# Reading a DUF1850 interface, substitution by substitution

The target is a DUF1850 domain-containing protein from Rhodobacterales. Its binding site spans strands and loops, mixing aromatic and aliphatic side chains with a few polar and charged ones.

Target sequence: MTGRDRRKRTASVVPALVAMIFGMGGPLPAHACKVTGLSVVRLTDDTVLARAQAQEFTLIWRHSVTLTPVYAAYAIDADGTLRQTEERFAAHGPGMAFGGEGWQIRGDQMVLTLNRPIPQLILRSDIPHQNRLIAGDTEIDLTRWPGVPLEIRATPCKDPVR

The starting design is an 88-residue minibinder: MSEEEIVEEIVEEIRDAMDRFGVSPNYPLEEKLFEARVGDIEMDIEVRYDYVLVFVPNGMFVVEKDDEALREFAEYLIENREEVLEER

Backbone model:
């Protein structure tokens, strides 16, 4: 059982990749890296269906009552924790909020500012909901996998496998 | 029925919806609607993790889950019923 260091500590690959990018010898701030990723994972067989490079993303779906989009924004923390940071949707009629702080009316939208950790973000898409994920310039149509439990999983910059 | 009694009944219907429906923050697409009627006022109530959405014929409202917010909403609804309860 001495394979722990042998198995996945072929970190020599990691230094070589960084050296190629930065031309040798820049120390890697692996614990302070700024680039994270996400994967859309089918939970029935753990297949990665899609990927994006991002520190944040937005889930968009059509609300079943209003038939207008709902936007849920998330940040990806360096340790891989997902955190919901915003929820917004169209205001209908007067479009008012009562109580609490963090709600704003922004044009024709109601906007809630949040800071809510999400231990595991799981959803099932459906064609009528028109589910999609936006990460930077990447758009992932989640309705390509309708009715399947999907996890939006963060990929930390460095993750020791154990 | 007095307006104060109507306000109290609206608050109780929303509170009943909150008591009946739990939500998980990990499943953002679970939409569960509770239909309520107080006199001529028809509402659909959706309980979210952090707040409640209330749908009326001409409006959608966000209401925080504390008693002060529920009462402020119910009073607003009564005071403005002609505007928010008329269909467009």
């Amino acid at each position: 059982m001495t394979g722990r260091d042998r198995r996945k500590r072929t970190a020599s690959v990691v230094p070589a990749l960084v050296a190629m990018i930065f031309g040798m010898g820049g120390p890697l701030p692996a614990h302070a890296c700024k680039v994270t990723g996400l994967s859309v994972v089918r939970l029935t067989d753990d297949t990665v269906l899609a990927r994006a490079q991002a520190q944040e993303f937005t889930l968009i779906w059509r609300h079943s009552v209003t038939l207008t989009p709902v936007y849920a924004a998330y940040a990806i923390d360096a340790d891989g924790t997902l955190r919901q940071t915003e929820e917004r949707f169209a205001a209908h009629g007067p479009g008012m909020a009562f109580g609490g702080e963090g709600w704003q009316i922004r044009g024709d939208q109601m906007v809630l500012t949040l800071n809510r950790p999400i231990p595991q973000l799981i959803l099932r898409s459906d064609i009528p909901h028109q589910n999609r994920l936006i990460a930077g310039d990447t758009e992932i149509d989640l309705t390509r996998w309708p009715g399947v439990p999907l996890e939006i999983r963060a990929t930390p910059c460095k993750d020791p496998v154990r | 029925m007095s307006e104060e009694e109507i306000v109290e009944e609206i608050v109780e219907e929303i509170r009943d919806a909150m008591d009946r429906f739990g939500v998980s923050p990990n499943y953002p697409l679970e939409e569960k609607l509770f239909e309520a009627r107080v006199g001529d006022i028809e509402m659909d109530i959706e309980v979210r993790y952090d707040y409640v959405l209330v749908f009326v014929p001409n409006g959608m409202f966000v209401v925080e889950k504390d008693d002060e917010a529920l009462r402020e909403f119910a009073e607003y609804l009564i005071e403005n019923r002609e505007e928010v309860l008329e269909e467009r």

Every structure and outcome here is computed, and none has been confirmed by experiment. Each round changes the binder and compares it with the baseline, the best design so far.

## Round 1: V62Q

Once V62Q is made, the binder is predicted to grip the target far more loosely. Its Val62 sits in the fourth strand, touching target Phe89, Ala97, Trp103 and Met110 while its backbone hydrogen-bonds to Met96 and Phe98. The variant has no reliable pose, so we can only infer that a polar amide suits this greasy pocket poorly. The baseline stands.

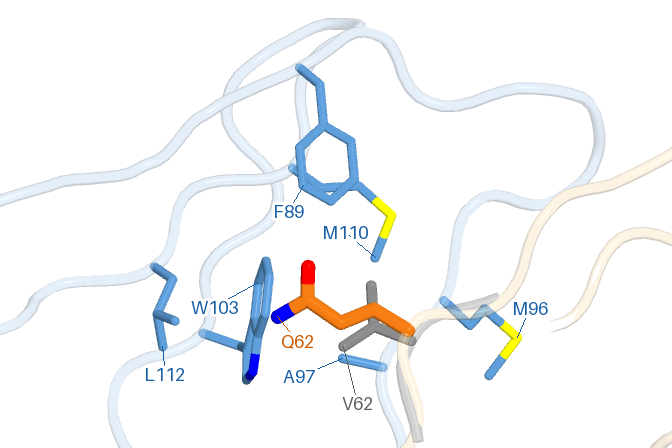
V62Q laid onto the earlier pose near target Phe89, Trp103 and Met110, with the old side chain gray, the new one orange and target residues blue. Here and below, any dashes link polar atoms that lie close in one sampled model; the text counts only contacts that most of the models share.

## Round 2: E46T + E64N

With E46T + E64N, predicted binding improves. In the binder's second strand, Thr46 still rests against target His63 but lacks glutamate's hydrogen bond to it. Binder loop residue Asn64 keeps the backbone bond to target Phe98 and the packing on Gly99 and Gly100, though here it loses the bond to Trp103. Binder Leu53 also picks up target His63.

Shedding negative charge may help, but neither substitution can be credited alone. Both enter the baseline.

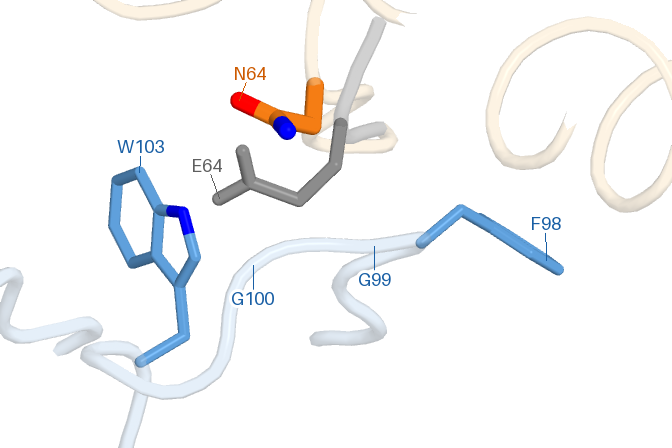
E64N beside target Phe98, Gly99, Gly100 and Trp103.

## Round 3: D50S + Y51W

For D50S + Y51W, expected binding goes down. In this binder loop, Ser50 trades aspartate's salt bridge with target Arg116 for a hydrogen bond and leaves Leu112. Trp51 reaches target Leu114, but gives up tyrosine's contact with Phe89 and its hydrogen bond to Glu87. Either weakened polar link could be responsible, and the pair is dropped.

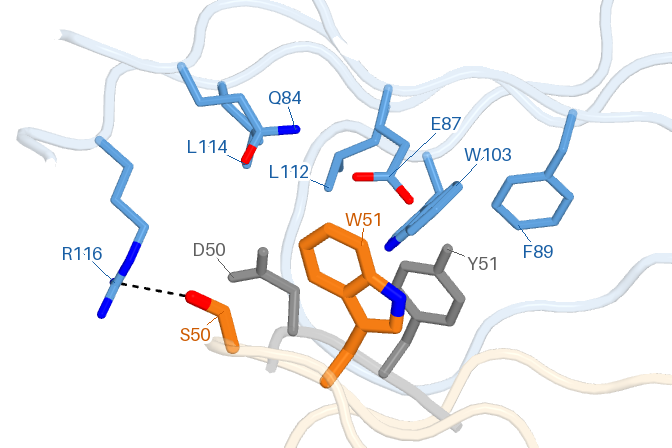
Y51W and D50S among target Glu87, Phe89, Trp103, Leu112, Leu114 and Arg116.

## Round 4: L29M

The computed verdict on L29M is stabilizing. Binder Leu29, in a loop, lies against target Trp61 and Leu123. Methionine keeps both and extends to Leu59 and Asn131, so its longer, flexible chain probably fills this largely hydrophobic patch better. Met29 joins the baseline.

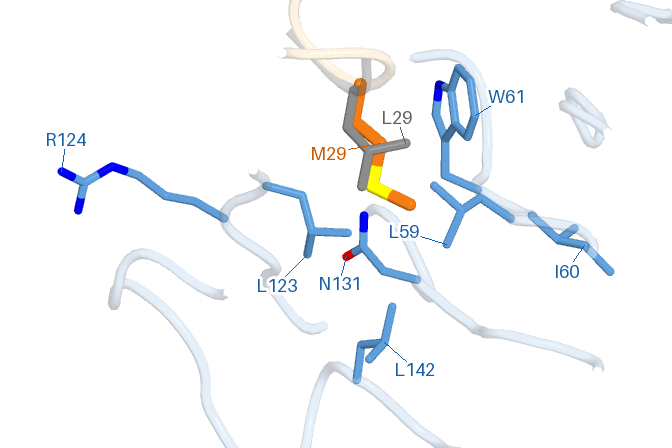
L29M with target Leu59, Trp61, Leu123 and Asn131.

## Round 5: Y49M + V63L

The Y49M + V63L variant has much weaker predicted binding than the baseline. Binder loop residue Met49 meets target Arg116 as tyrosine did, though without a ring to lay against the charge. In the fourth strand, Leu63 only grazes target Phe98, where valine sat snugly.

Binder Pro25, Met29 and Glu31 also lose touch with target Arg116, Asn131 and His63, respectively. The disturbance is widespread and cannot be pinned on one substitution, and neither is kept.

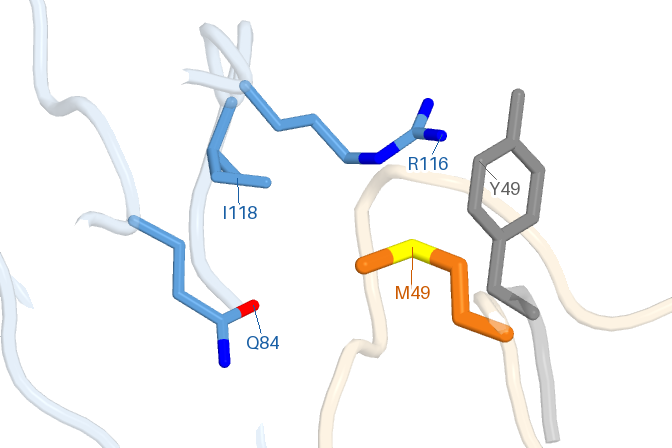
Y49M near target Gln84, Arg116 and Ile118.

## Round 6: M29I + G59S

Computationally, M29I + G59S compares very unfavorably with the baseline. Binder Ile29 retains target Trp61 and Leu123 but no longer reaches Leu59 or Asn131. In the fourth strand, Ser59 settles against target Pro94, which glycine only brushed. Shorter reach at 29 is a plausible cost, though replacing glycine could also strain the backbone. Both are discarded.

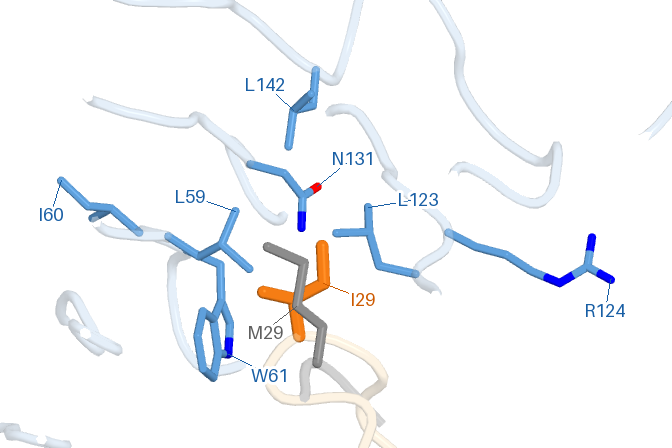
M29I among target Leu59, Trp61, Leu123 and Asn131.

## Round 7: P28T + E31Q

Once P28T + E31Q is in place, the modelled grip loosens. Binder loop residue Thr28 keeps target Leu121 and adds a hydrogen bond to Tyr74 and a backbone bond to Ile122. Nearby, Gln31 still bonds to target Ser64 and adds the backbones of Arg62 and Ser64, but leaves His63. Binder Met29 gains target Leu142.

These mostly richer contacts do not explain the decline. Losing proline's rigidity or glutamate's charge might, and the baseline stays unchanged.

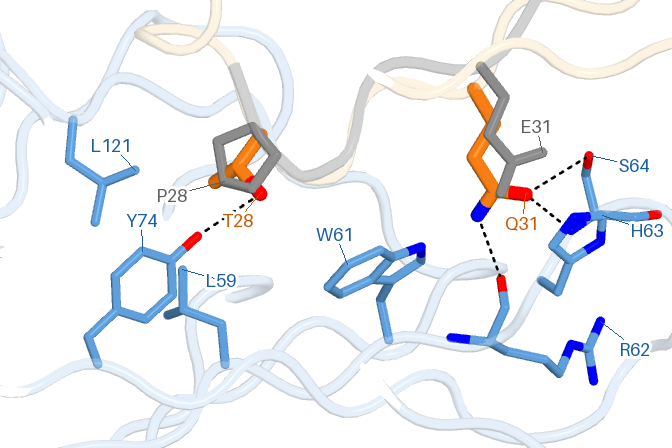
P28T and E31Q near target Arg62, His63, Ser64, Tyr74 and Leu121.

## Round 8: R48M + D66S

If R48M + D66S is introduced, binding is predicted to weaken sharply. Binder loop residue Arg48 forms a salt bridge with target Glu87, which neutral methionine hardly contacts. In another binder loop, Asp66 only skims target Gly99, and serine finds no consistent partner. The broken bridge is the likelier cause, although it is not tested alone. The pair is set aside.

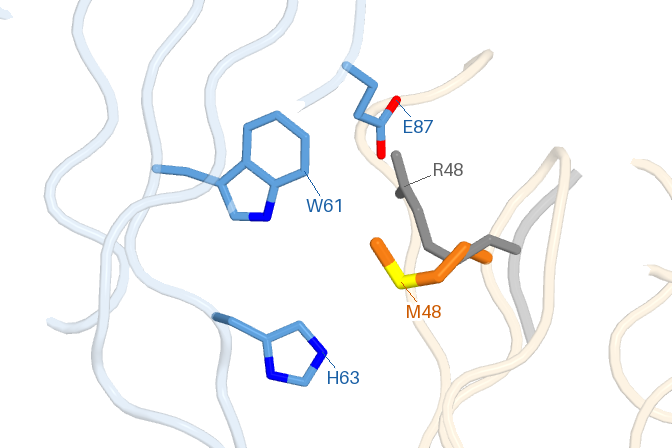
R48M beside target Trp61, His63 and Glu87.

## Round 9: V62Q

Tried on the current baseline, V62Q sends predicted binding steeply downward. This time binder Gln62 keeps valine's backbone bonds and its contacts with target Phe89, Ala97, Trp103 and Met110. The contacts alone therefore don't account for the loss. Burying an amide without a hydrogen-bond partner probably carries a heavy cost, and Val62 stays.

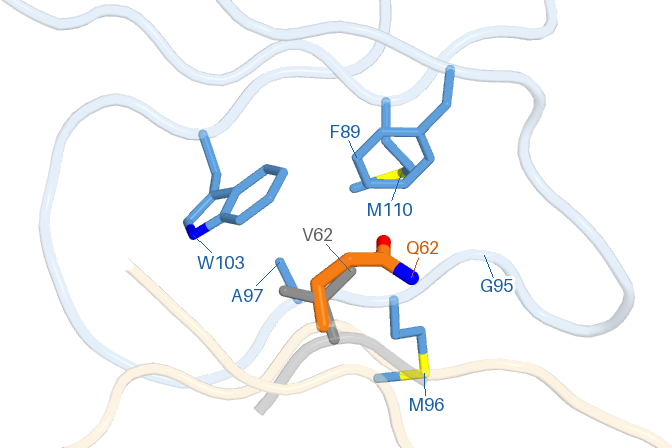
V62Q among target Phe89, Met96, Ala97, Trp103 and Met110.

## Round 10: N64T

N64T comes out as destabilizing in the prediction. In the current baseline, binder Asn64 hydrogen-bonds to target Trp103 and the Gly99 backbone. Threonine keeps the backbone pairing with Phe98 but swaps those bonds for ones to the Phe98 and Gly100 backbones. Binder Glu31 also slips off target His63. The short, branched side chain may be unable to reach Trp103, and Asn64 remains.

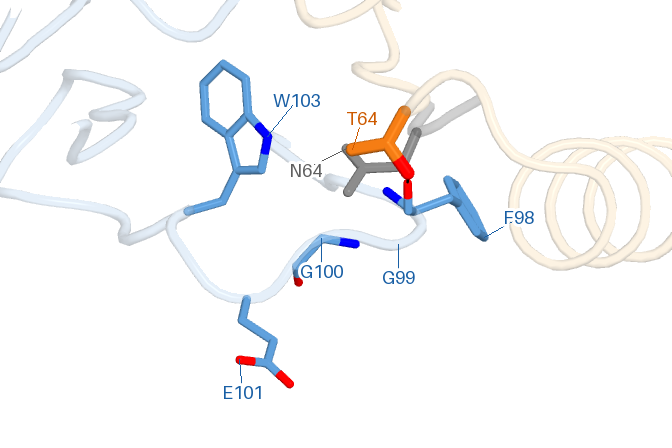
N64T beside target Phe98, Gly99, Gly100 and Trp103.

## Round 11: E31L + D50R

The E31L + D50R variant is expected to bind far more weakly than the baseline. Binder Leu31 abandons target His63 and the hydrogen bond to Ser64, resting on His129 instead. Binder Arg50 loses the salt bridge to target Arg116 and makes only glancing contacts around Leu112, while binder Pro25 also leaves Arg116. Repulsion between the arginines could contribute, as could the missing serine bond. Neither substitution is kept.

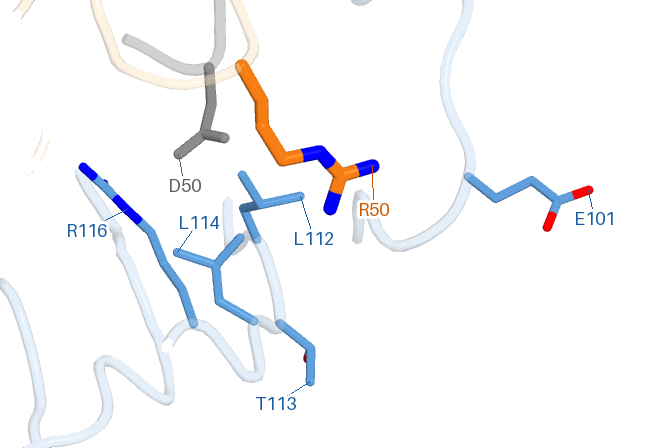
D50R near target Glu101, Leu112, Leu114 and Arg116.

## Round 12: L53D

In the model, L53D fares far worse than the baseline. Leu53, in the binder's third strand, nestles against target His63 and Phe89. Aspartate makes no lasting contact, and the binder adopts a different pose. A carboxylate likely pays too much to shed its water against these rings, so Leu53 stays.

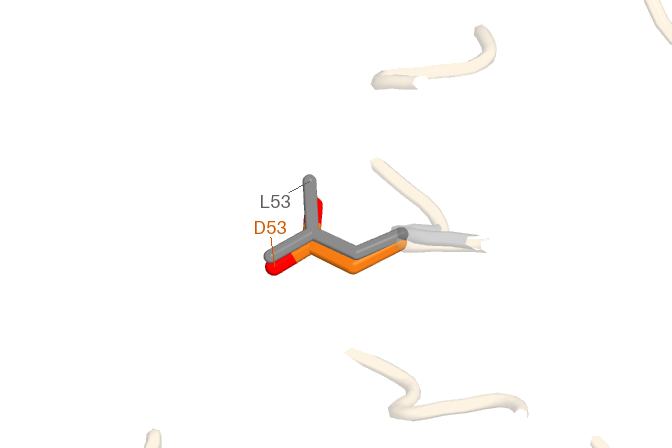
L53D with the old binder laid onto the new pose, where no target residue is close enough to draw.

## Round 13: M29F

Once M29F is made, the predicted grip tightens. Binder Phe29 holds methionine's contacts with target Leu59, Trp61, Leu123 and Asn131 and adds Leu142. Neighboring binder Pro28 now touches target Leu123 too. A broad, rigid ring seems to fill this patch more completely, and Phe29 enters the baseline.

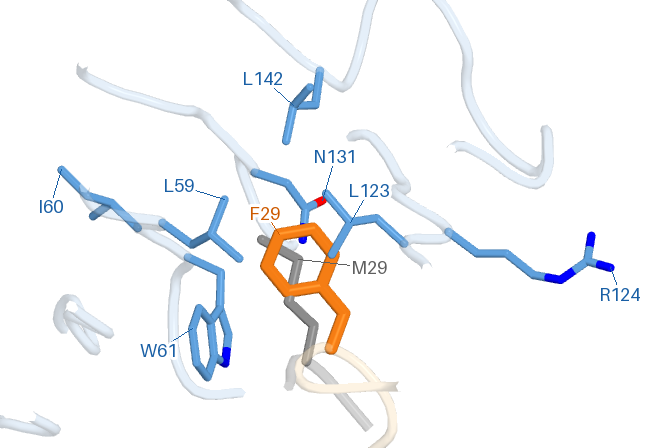
M29F among target Leu59, Trp61, Leu123, Asn131 and Leu142.

## Round 14: F29D + V62K

With F29D + V62K, binding is expected to weaken greatly. Binder Asp29 makes no stable contact with the patch that phenylalanine filled. Binder Lys62 keeps its backbone bonds and target Ala97, but leaves Phe89, Trp103 and Met110 for Leu112 and the Glu101 backbone.

The pose shifts, detaching binder Pro25, Asn26 and Pro28 from target Arg116, Ile122 and Leu121, and new contacts elsewhere do not compensate. Both substitutions put charge at hydrophobic sites, so either could be costly. Both are dropped.

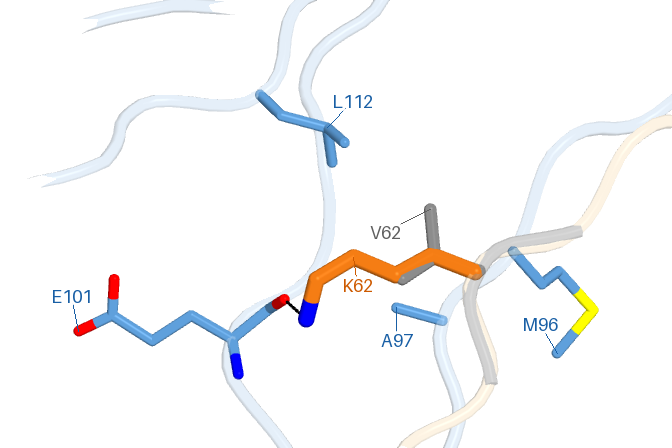
V62K with the old binder laid onto the new pose, near target Met96, Ala97, Glu101 and Leu112.

## Round 15: E72F

For E72F, computed binding falls steeply. Glu72, on the binder's second helix, lies at the interface edge, just brushing target Phe98 and Gly99. Phenylalanine instead meets target Arg124 and Pro149 in a different pose. An exposed hydrophobic ring may encourage a competing, poorer arrangement. Glu72 is retained.

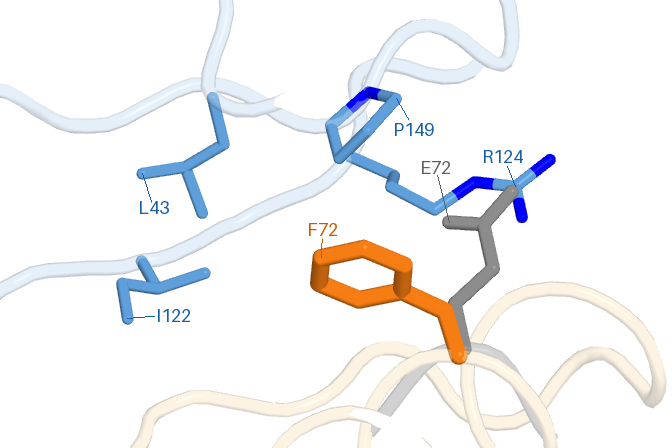
E72F with the old binder laid onto the new pose, near target Arg124 and Pro149.

## What this target wants

The best design is the round 13 baseline, carrying L29F + E46T + E64N. Its modelled interface is confident, and its predicted binding is far better than the starting design's.

Final sequence: MSEEEIVEEIVEEIRDAMDRFGVSPNYPFEEKLFEARVGDIEMDITVRYDYVLVFVPNGMFVVNKDDEALREFAEYLIENREEVLEER

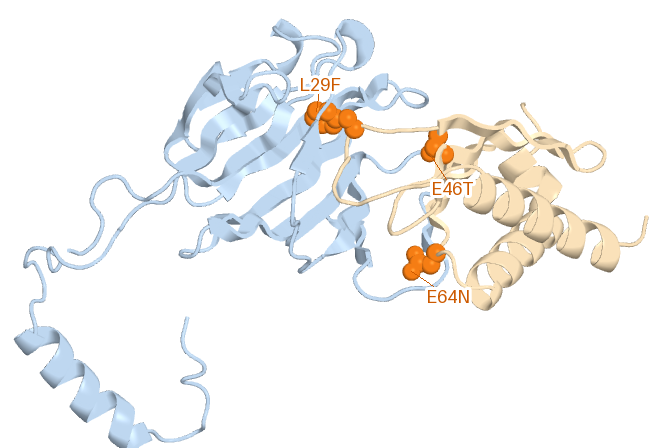
The final complex, with the target pale blue, the binder pale orange and side chains that differ from the start as orange spheres.

The predictions favor hydrophobic anchors of suitable size. Binder position 29 does best with phenylalanine, spanning the target patch from Trp61 to Leu142. Position 62 favors valine between target Phe89, Trp103 and Met110, and position 53 favors leucine against His63 and Phe89. Binder residues 60 to 64 supply backbone pairing with target His92, Met96 and Phe98, while binder Phe61, Val63, Phe73 and Tyr76 surround target Phe98.

Around these anchors, the models favor keeping matched polar partners: binder Arg48 and Tyr51 with target Glu87, binder Asp50 with target Arg116, and binder Glu31 with target Ser64. That evidence comes from paired substitutions, so it is less direct. At binder position 64, asparagine is preferred to threonine.

The predictions disfavor polar or charged side chains at the hydrophobic anchors, broken salt bridges, and phenylalanine at binder position 72. Extra hydrogen bonds alone are no guarantee of better predicted binding.